# Editing a minibinder against a group II intron maturase domain

The surface covered by this binder is largely helical, with lysines and arginines surrounding a patch of tyrosine, histidine, proline and leucine side chains. It belongs to a group II intron maturase-specific domain-containing protein from Bacteroidota. Every structure and every effect on binding described here is computed, not measured.

Target sequence: MSRKSKKGILSDLGKMNIHKKTRCTLQDLAMMLNSKIRGWINYYGKIKRKALKPVFYYLHHRIIKWILNRYKRFKRSRVLAVKWLRRITKEYPNMFYHWALGYQLT

Starting binder, 82 residues: MDEILFQFIKSLIDEFDDDQKSFLKSQLLKNQKKLKKAFKEFFSFFPDLSYYEEAFFDLLDDNSDDDDDDDDEFIQELLPII

The binder meets the target mainly through helices 1 and 4. On helix 1, Phe8 and Leu12 lie against target Pro54, while helix 4 runs from target Lys6 past Tyr58 to Lys65. Each variant is built on the running best, initially the starting binder, and compared with it.

## Q7N/D58T/N63F

Q7N/D58T/N63F makes the modelled interaction much weaker. Before the edits, binder Gln7 touches target Tyr57, Asn63 touches target Arg78, and Asp58 forms a hydrogen bond to target Tyr58 and salt bridges to Arg62 and Lys65. The variant cannot be placed reliably on the target. Losing the charge at position 58 is a plausible cause, but the edits cannot be separated.

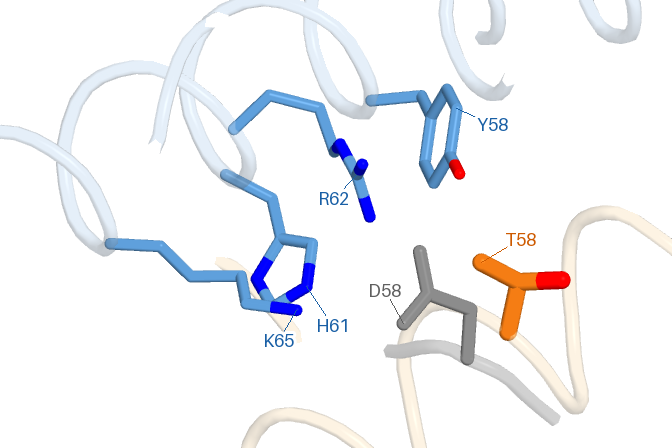
D58T near target Tyr58, His61, Arg62 and Lys65, with the variant laid onto the earlier pose; the old side chain is gray, the new one orange and the target's residues blue. Dashes in these pictures mark polar contacts in a single prediction; the text counts only contacts that most of the models share.

## S11W

With S11W, predicted affinity falls. Binder Ser11, on helix 1, sits against target Lys53, Pro54 and Tyr57, and with tryptophan there the binder's position becomes uncertain. The large indole ring probably does not fit where the two proteins approach closely.

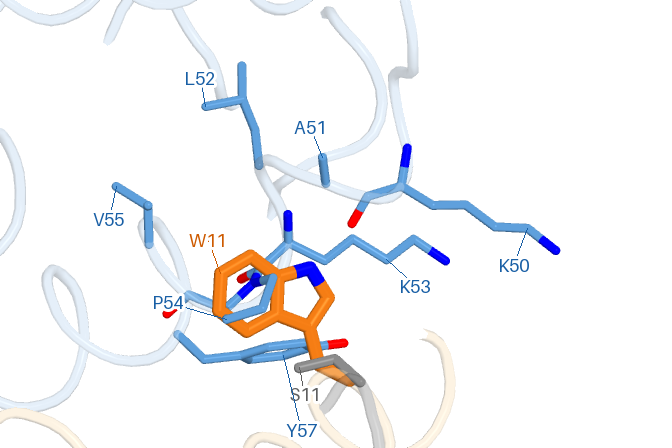
S11W laid onto the earlier pose, near target Lys53, Pro54 and Tyr57.

## D2G

D2G leaves the modelled interface about as good as before. Glycine gives up the salt bridge between Asp2, in the binder's N-terminal loop, and target Arg78, while binder Ile4 and Glu15 gain contacts with target His61 and Ala51, respectively. An exposed ion pair competes with water and may contribute little. The edit is not kept.

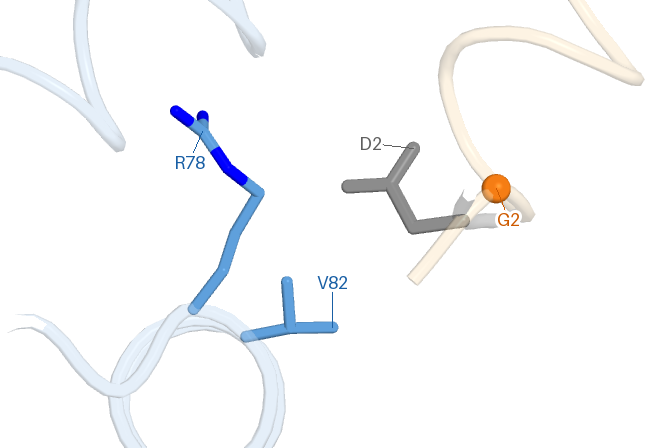
D2G near target Arg78 and Val82.

## D58E

The modelled interaction gets stronger with D58E. On binder helix 4, glutamate keeps the aspartate's hydrogen bond to target Tyr58 and its salt bridges to Arg62 and Lys65, and also rests against target His61. Its extra methylene group seems to add packing while presenting the same charge. This variant becomes the running best.

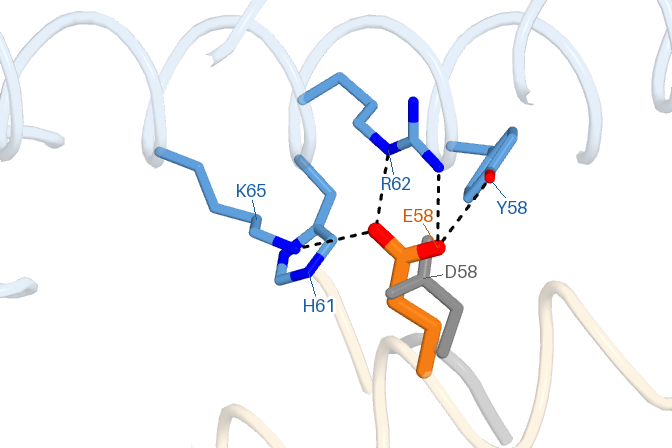
D58E among target Tyr58, His61, Arg62 and Lys65.

## D2G/Y51L

Predicted affinity is essentially unchanged by D2G/Y51L. The salt bridge to target Arg78 disappears again, and leucine at binder position 51, on helix 4, touches target Arg3, Lys6 and Lys7 as tyrosine does. These basic residues have long hydrocarbon stems, which an aliphatic side chain can apparently cover about as well as a ring. Neither edit is kept.

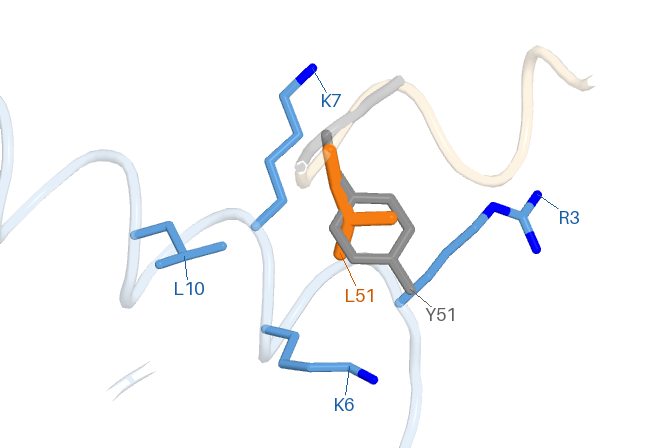
Y51L beside target Arg3, Lys6, Lys7 and Leu10.

## D14E

D14E makes no appreciable difference to the modelled interaction. Asp14, on binder helix 1, has no consistent partner, whereas the longer glutamate reaches target Lys53. The new salt bridge brings no evident benefit, perhaps because it is exposed to solvent, and Asp14 stays.

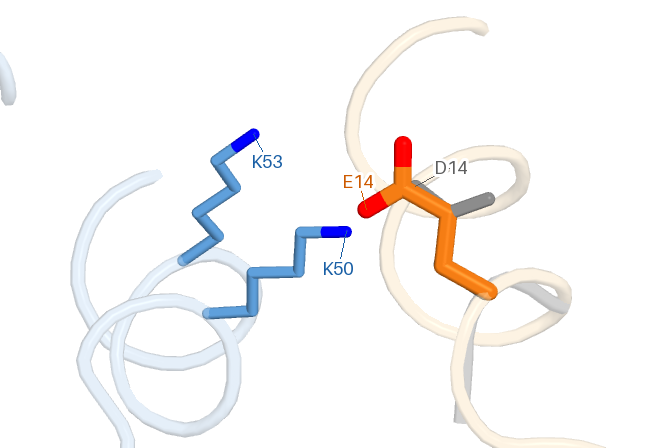
D14E near target Lys50 and Lys53.

## A55P

A55P improves the modelled interface. In the running best, Ala55 on binder helix 4 touches target Tyr58; proline touches both Tyr58 and Leu10, although binder Leu59 loses its own contact with Tyr58. Proline often disrupts helices, but here its compact nonpolar ring may fill the space better or steady the local backbone. The edit is carried forward.

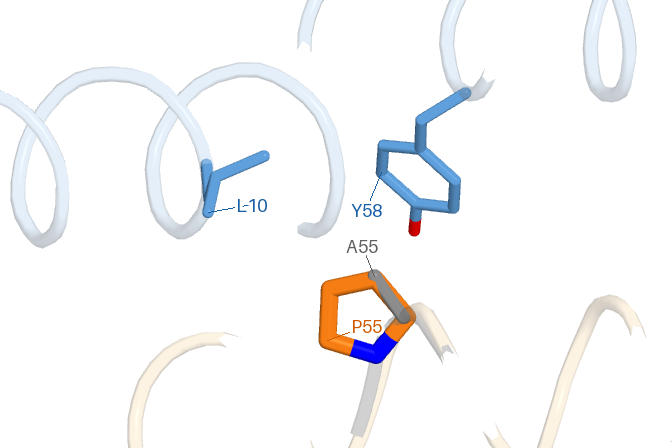
A55P beside target Leu10 and Tyr58.

## I4Y

Predicted affinity falls with I4Y. Ile4, on binder helix 1, touches target Leu105. Tyrosine keeps that contact, reaches target Tyr57, His61 and Ile64, and hydrogen-bonds to the backbone of Tyr57 and His61, while binder Asp2 rests less closely on target Arg78. The contacts do not explain the decline, and they show that touching more of the target need not help.

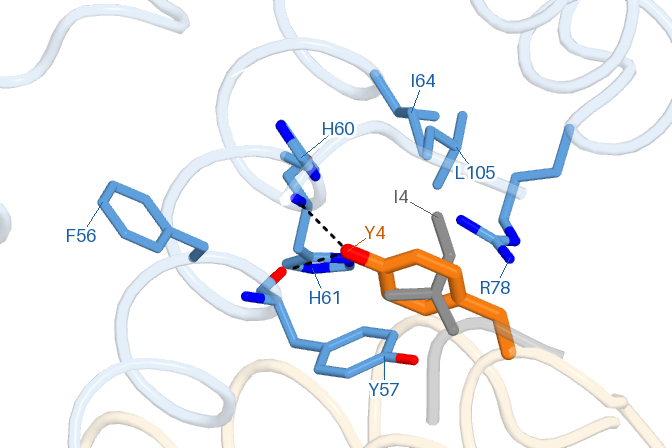
I4Y among target Tyr57, His61, Ile64 and Leu105.

## L59K

The modelled interface deteriorates sharply with L59K. Leu59, on binder helix 4, lies against target His61, and the lysine variant has no dependable placement. The likely problem is a positive charge replacing a nonpolar contact on an already basic surface.

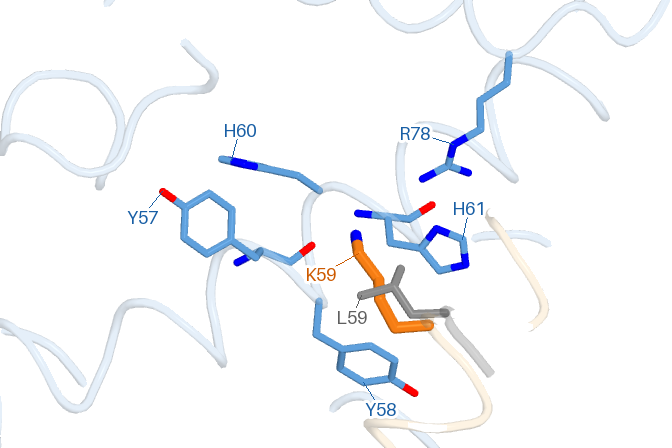
L59K laid onto the earlier pose, near target Tyr57, Tyr58, His61 and Arg78.

## E15Q/P55L/E58D

E15Q/P55L/E58D lowers predicted affinity greatly. Binder Gln15 trades the salt bridge with target Lys6 for a hydrogen bond to the backbone of Lys50. Leu55 still touches target Leu10 and Tyr58, but binder Tyr52 loses Leu10, perhaps displaced by its larger neighbour. The shorter Asp58 no longer reaches target His61 or Lys65. Undoing two earlier gains probably contributes, though each edit's share is unknown.

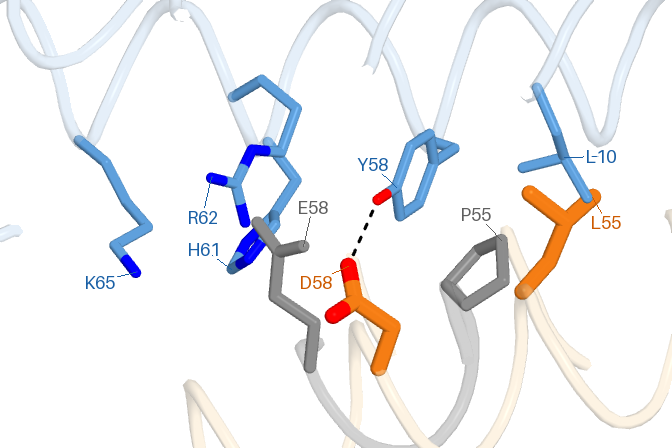
E58D and P55L with target Leu10, Tyr58, His61, Arg62 and Lys65.

## Y52L/L59Y

Y52L/L59Y leaves the modelled interaction far weaker. Tyr52, on binder helix 4, hydrogen-bonds to target Lys6 and lies against Leu10 and Pro54; leucine only grazes Leu10. Meanwhile, binder Tyr59 extends its contacts from target His61 to Tyr57 and Tyr58. The loss of Tyr52's packing could account for the result, as could crowding at position 59.

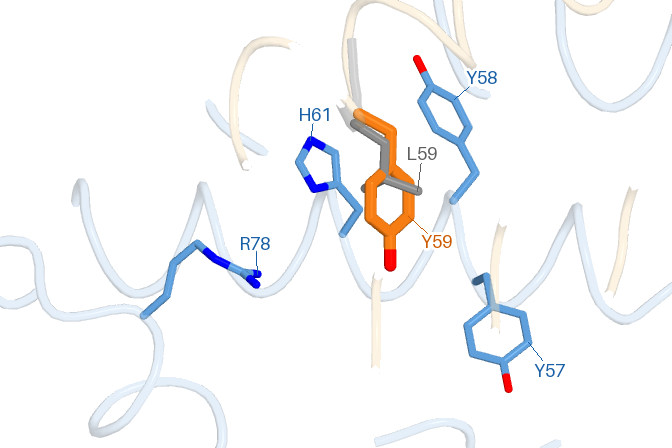
L59Y near target Tyr57, Tyr58, His61 and Arg78.

## F45K/L59I

Predicted affinity rises with F45K/L59I. Binder position 45, on helix 3, makes no lasting contact with the target as either residue. Ile59 keeps the contact with target His61 and adds Tyr58, and binder Asn63 gains a hydrogen bond to target Arg78. A better fit of the branched isoleucine is plausible, but an indirect effect of Lys45 cannot be excluded. Both edits enter the running best.

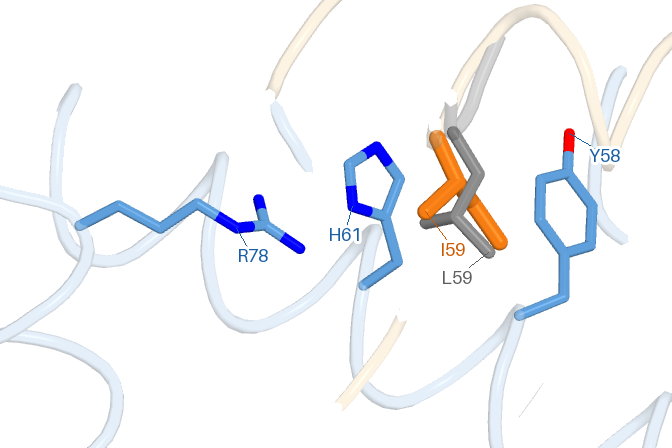
L59I beside target Tyr58, His61 and Arg78.

## S11L

S11L weakens the modelled interaction. Leucine touches the same target residues as serine, Lys53, Pro54 and Tyr57, but the binder's N-terminal end shifts: Asp2 loses target Arg78, and Ile4 exchanges target Leu105 for a backbone hydrogen bond to Tyr57. Together with the tryptophan result, this suggests that bulk at position 11 disturbs the seating of helix 1.

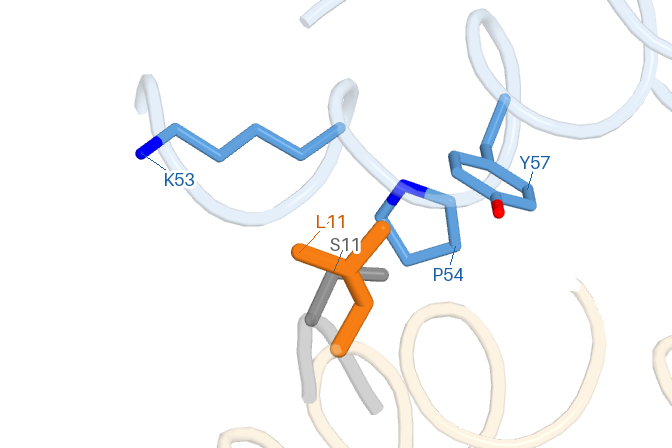
S11L against target Lys53, Pro54 and Tyr57.

## L12K/E15R

With L12K/E15R, predicted affinity falls steeply. The edits replace binder Leu12, which lies on target Pro54, and Glu15, which pairs with target Lys6. No credible arrangement of the complex emerges. Both add positive charge facing a lysine-rich surface, so repulsion and lost nonpolar packing are likely causes.

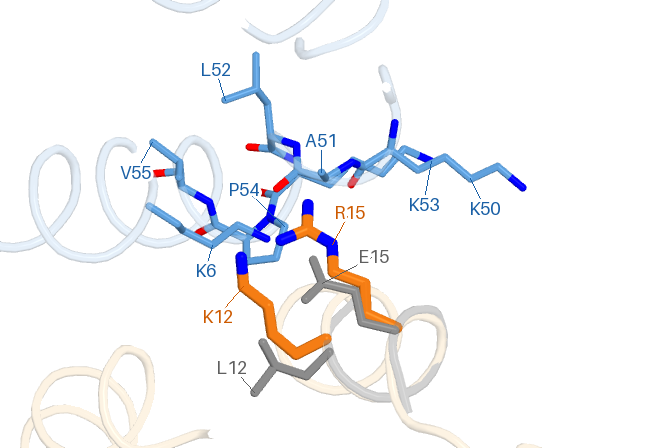
E15R and L12K laid onto the earlier pose, near target Lys6, Lys50, Lys53 and Pro54.

## S11G/E15Q/P55A

The modelled interface holds about level with S11G/E15Q/P55A. Binder Gly11 only brushes target Lys53 and Pro54, Gln15 moves from target Lys6 to Lys50 and Ala51, and Gln7 gains a hydrogen bond to target Lys53. Ala55 retains the contacts with target Leu10 and Tyr58. A gain on helix 1 may be cancelling the loss of proline, but this variant cannot establish that, and it is set aside.

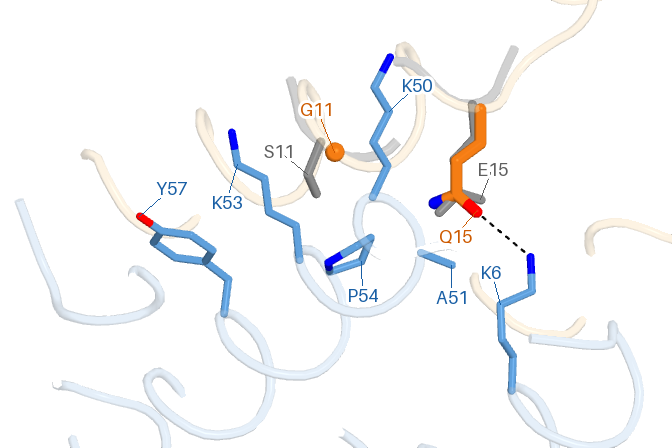
E15Q and S11G near target Lys6, Lys50, Ala51, Lys53 and Pro54.

## S11G/E15Q/Y51I

S11G/E15Q/Y51I strengthens the modelled interaction. Again binder Gln15 settles against target Lys50 and Ala51, Gly11 makes only glancing contact, and Gln7 hydrogen-bonds to target Lys53, although binder Lys10 comes close to that like charge. Ile51 keeps target Lys6 and Lys7 but gives up Arg3. Relative to the preceding variant, this one both retains Pro55 and adds Ile51, so either could explain the difference. All three edits are carried forward.

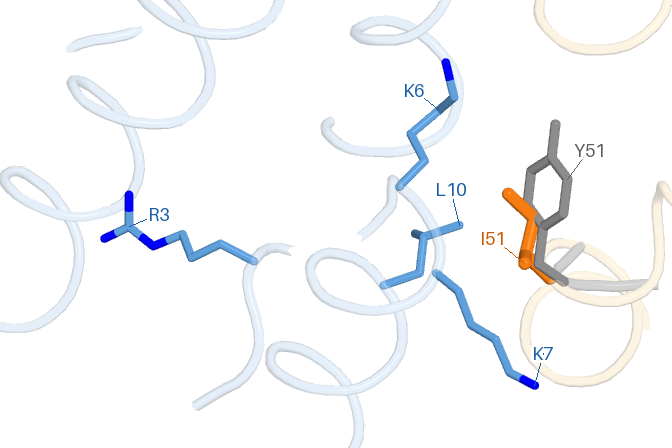
Y51I beside target Arg3, Lys6, Lys7 and Leu10.

## I9V/Q32P/P55A

The modelled interface deteriorates with I9V/Q32P/P55A. Binder positions 9, on helix 1, and 32, in a loop, have no regular target partner before or after. Ala55 touches target Tyr58 as proline does, but binder Glu58 loses a hydrogen bond to target His61. Removing proline may loosen this region, though the other edits could affect the binder's fold.

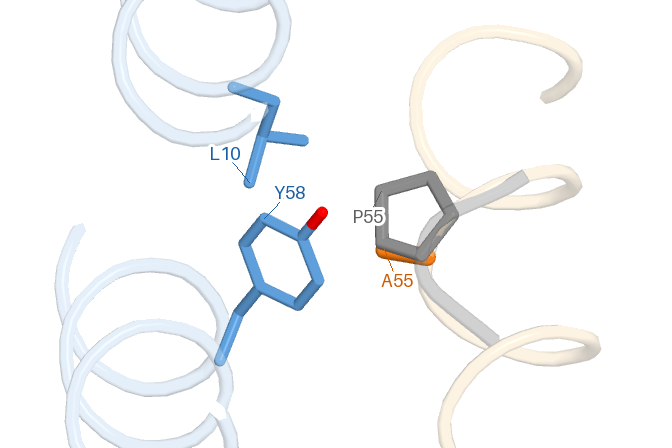
P55A in the I9V/Q32P/P55A variant, with target Leu10 and Tyr58.

## D14E/P55A/I75T

Predicted affinity falls with D14E/P55A/I75T. Binder Glu14 pairs with target Lys53, while Gln7 loses its hold on that lysine and Gln15 loses target Lys50. Ala55 still meets target Tyr58, and position 75, on binder helix 5, stays out of contact. Competition for Lys53 may contribute. The recurrence of P55A also fits a preference for proline, without isolating it.

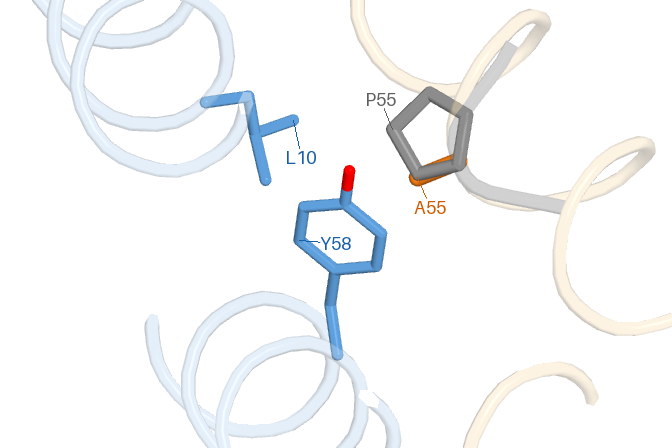
P55A in the D14E/P55A/I75T variant, with target Leu10 and Tyr58.

## Q15E

Q15E makes the modelled interaction weaker. Glutamate restores the salt bridge from binder position 15 to target Lys6 but abandons glutamine's contacts with target Lys50 and Ala51. This single edit shows that glutamine is preferred in this background, perhaps because a neutral amide is easier than a carboxylate to tuck against the surface.

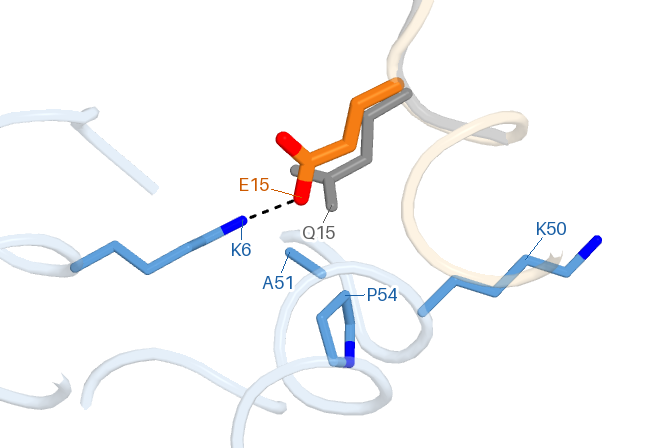
Q15E near target Lys6, Lys50, Ala51 and Pro54.

## The resulting binder

The best design overall carries S11G/E15Q/F45K/Y51I/A55P/D58E/L59I. Its predicted affinity is far higher than that of the starting binder, and its interface is modelled with confidence.

Final sequence: MDEILFQFIKGLIDQFDDDQKSFLKSQLLKNQKKLKKAFKEFFSKFPDLSIYEEPFFEILDDNSDDDDDDDDEFIQELLPII

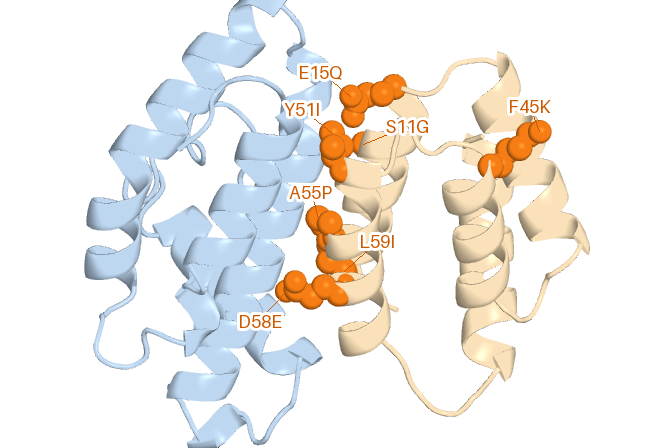
The final complex, with the target pale blue, the binder pale orange and the side chains that differ from the start as orange spheres.

## What the target wants from a binder

On binder helix 4, the predictions favor glutamate at position 58, long enough to lie along target Tyr58 and His61 while pairing with Arg62 and Lys65. Binder Asp62, never varied, also engages His61 and Lys65. Nonpolar residues complete this patch: proline at 55 and, less certainly, isoleucine at 59. Binder Tyr52 covers target Leu10 and Pro54 and seems worth keeping, whereas position 51 accepts an aliphatic side chain against target Lys6 and Lys7.

On helix 1, the predictions favor a small residue at 11, glutamine at 15 against target Lys50 and Ala51, and isoleucine over tyrosine at 4. In the final model, binder Phe8 and Leu12 cover target Pro54, and Gln7 hydrogen-bonds to target Lys53.

They disfavor bulk at binder position 11, positive charge at 59, and the pairing of positive charges at 12 and 15. Although the target is basic, a salt bridge is no guarantee of a predicted gain: those from binder positions 2 and 14 make little difference on their own, and at 15 the neutral side chain does better.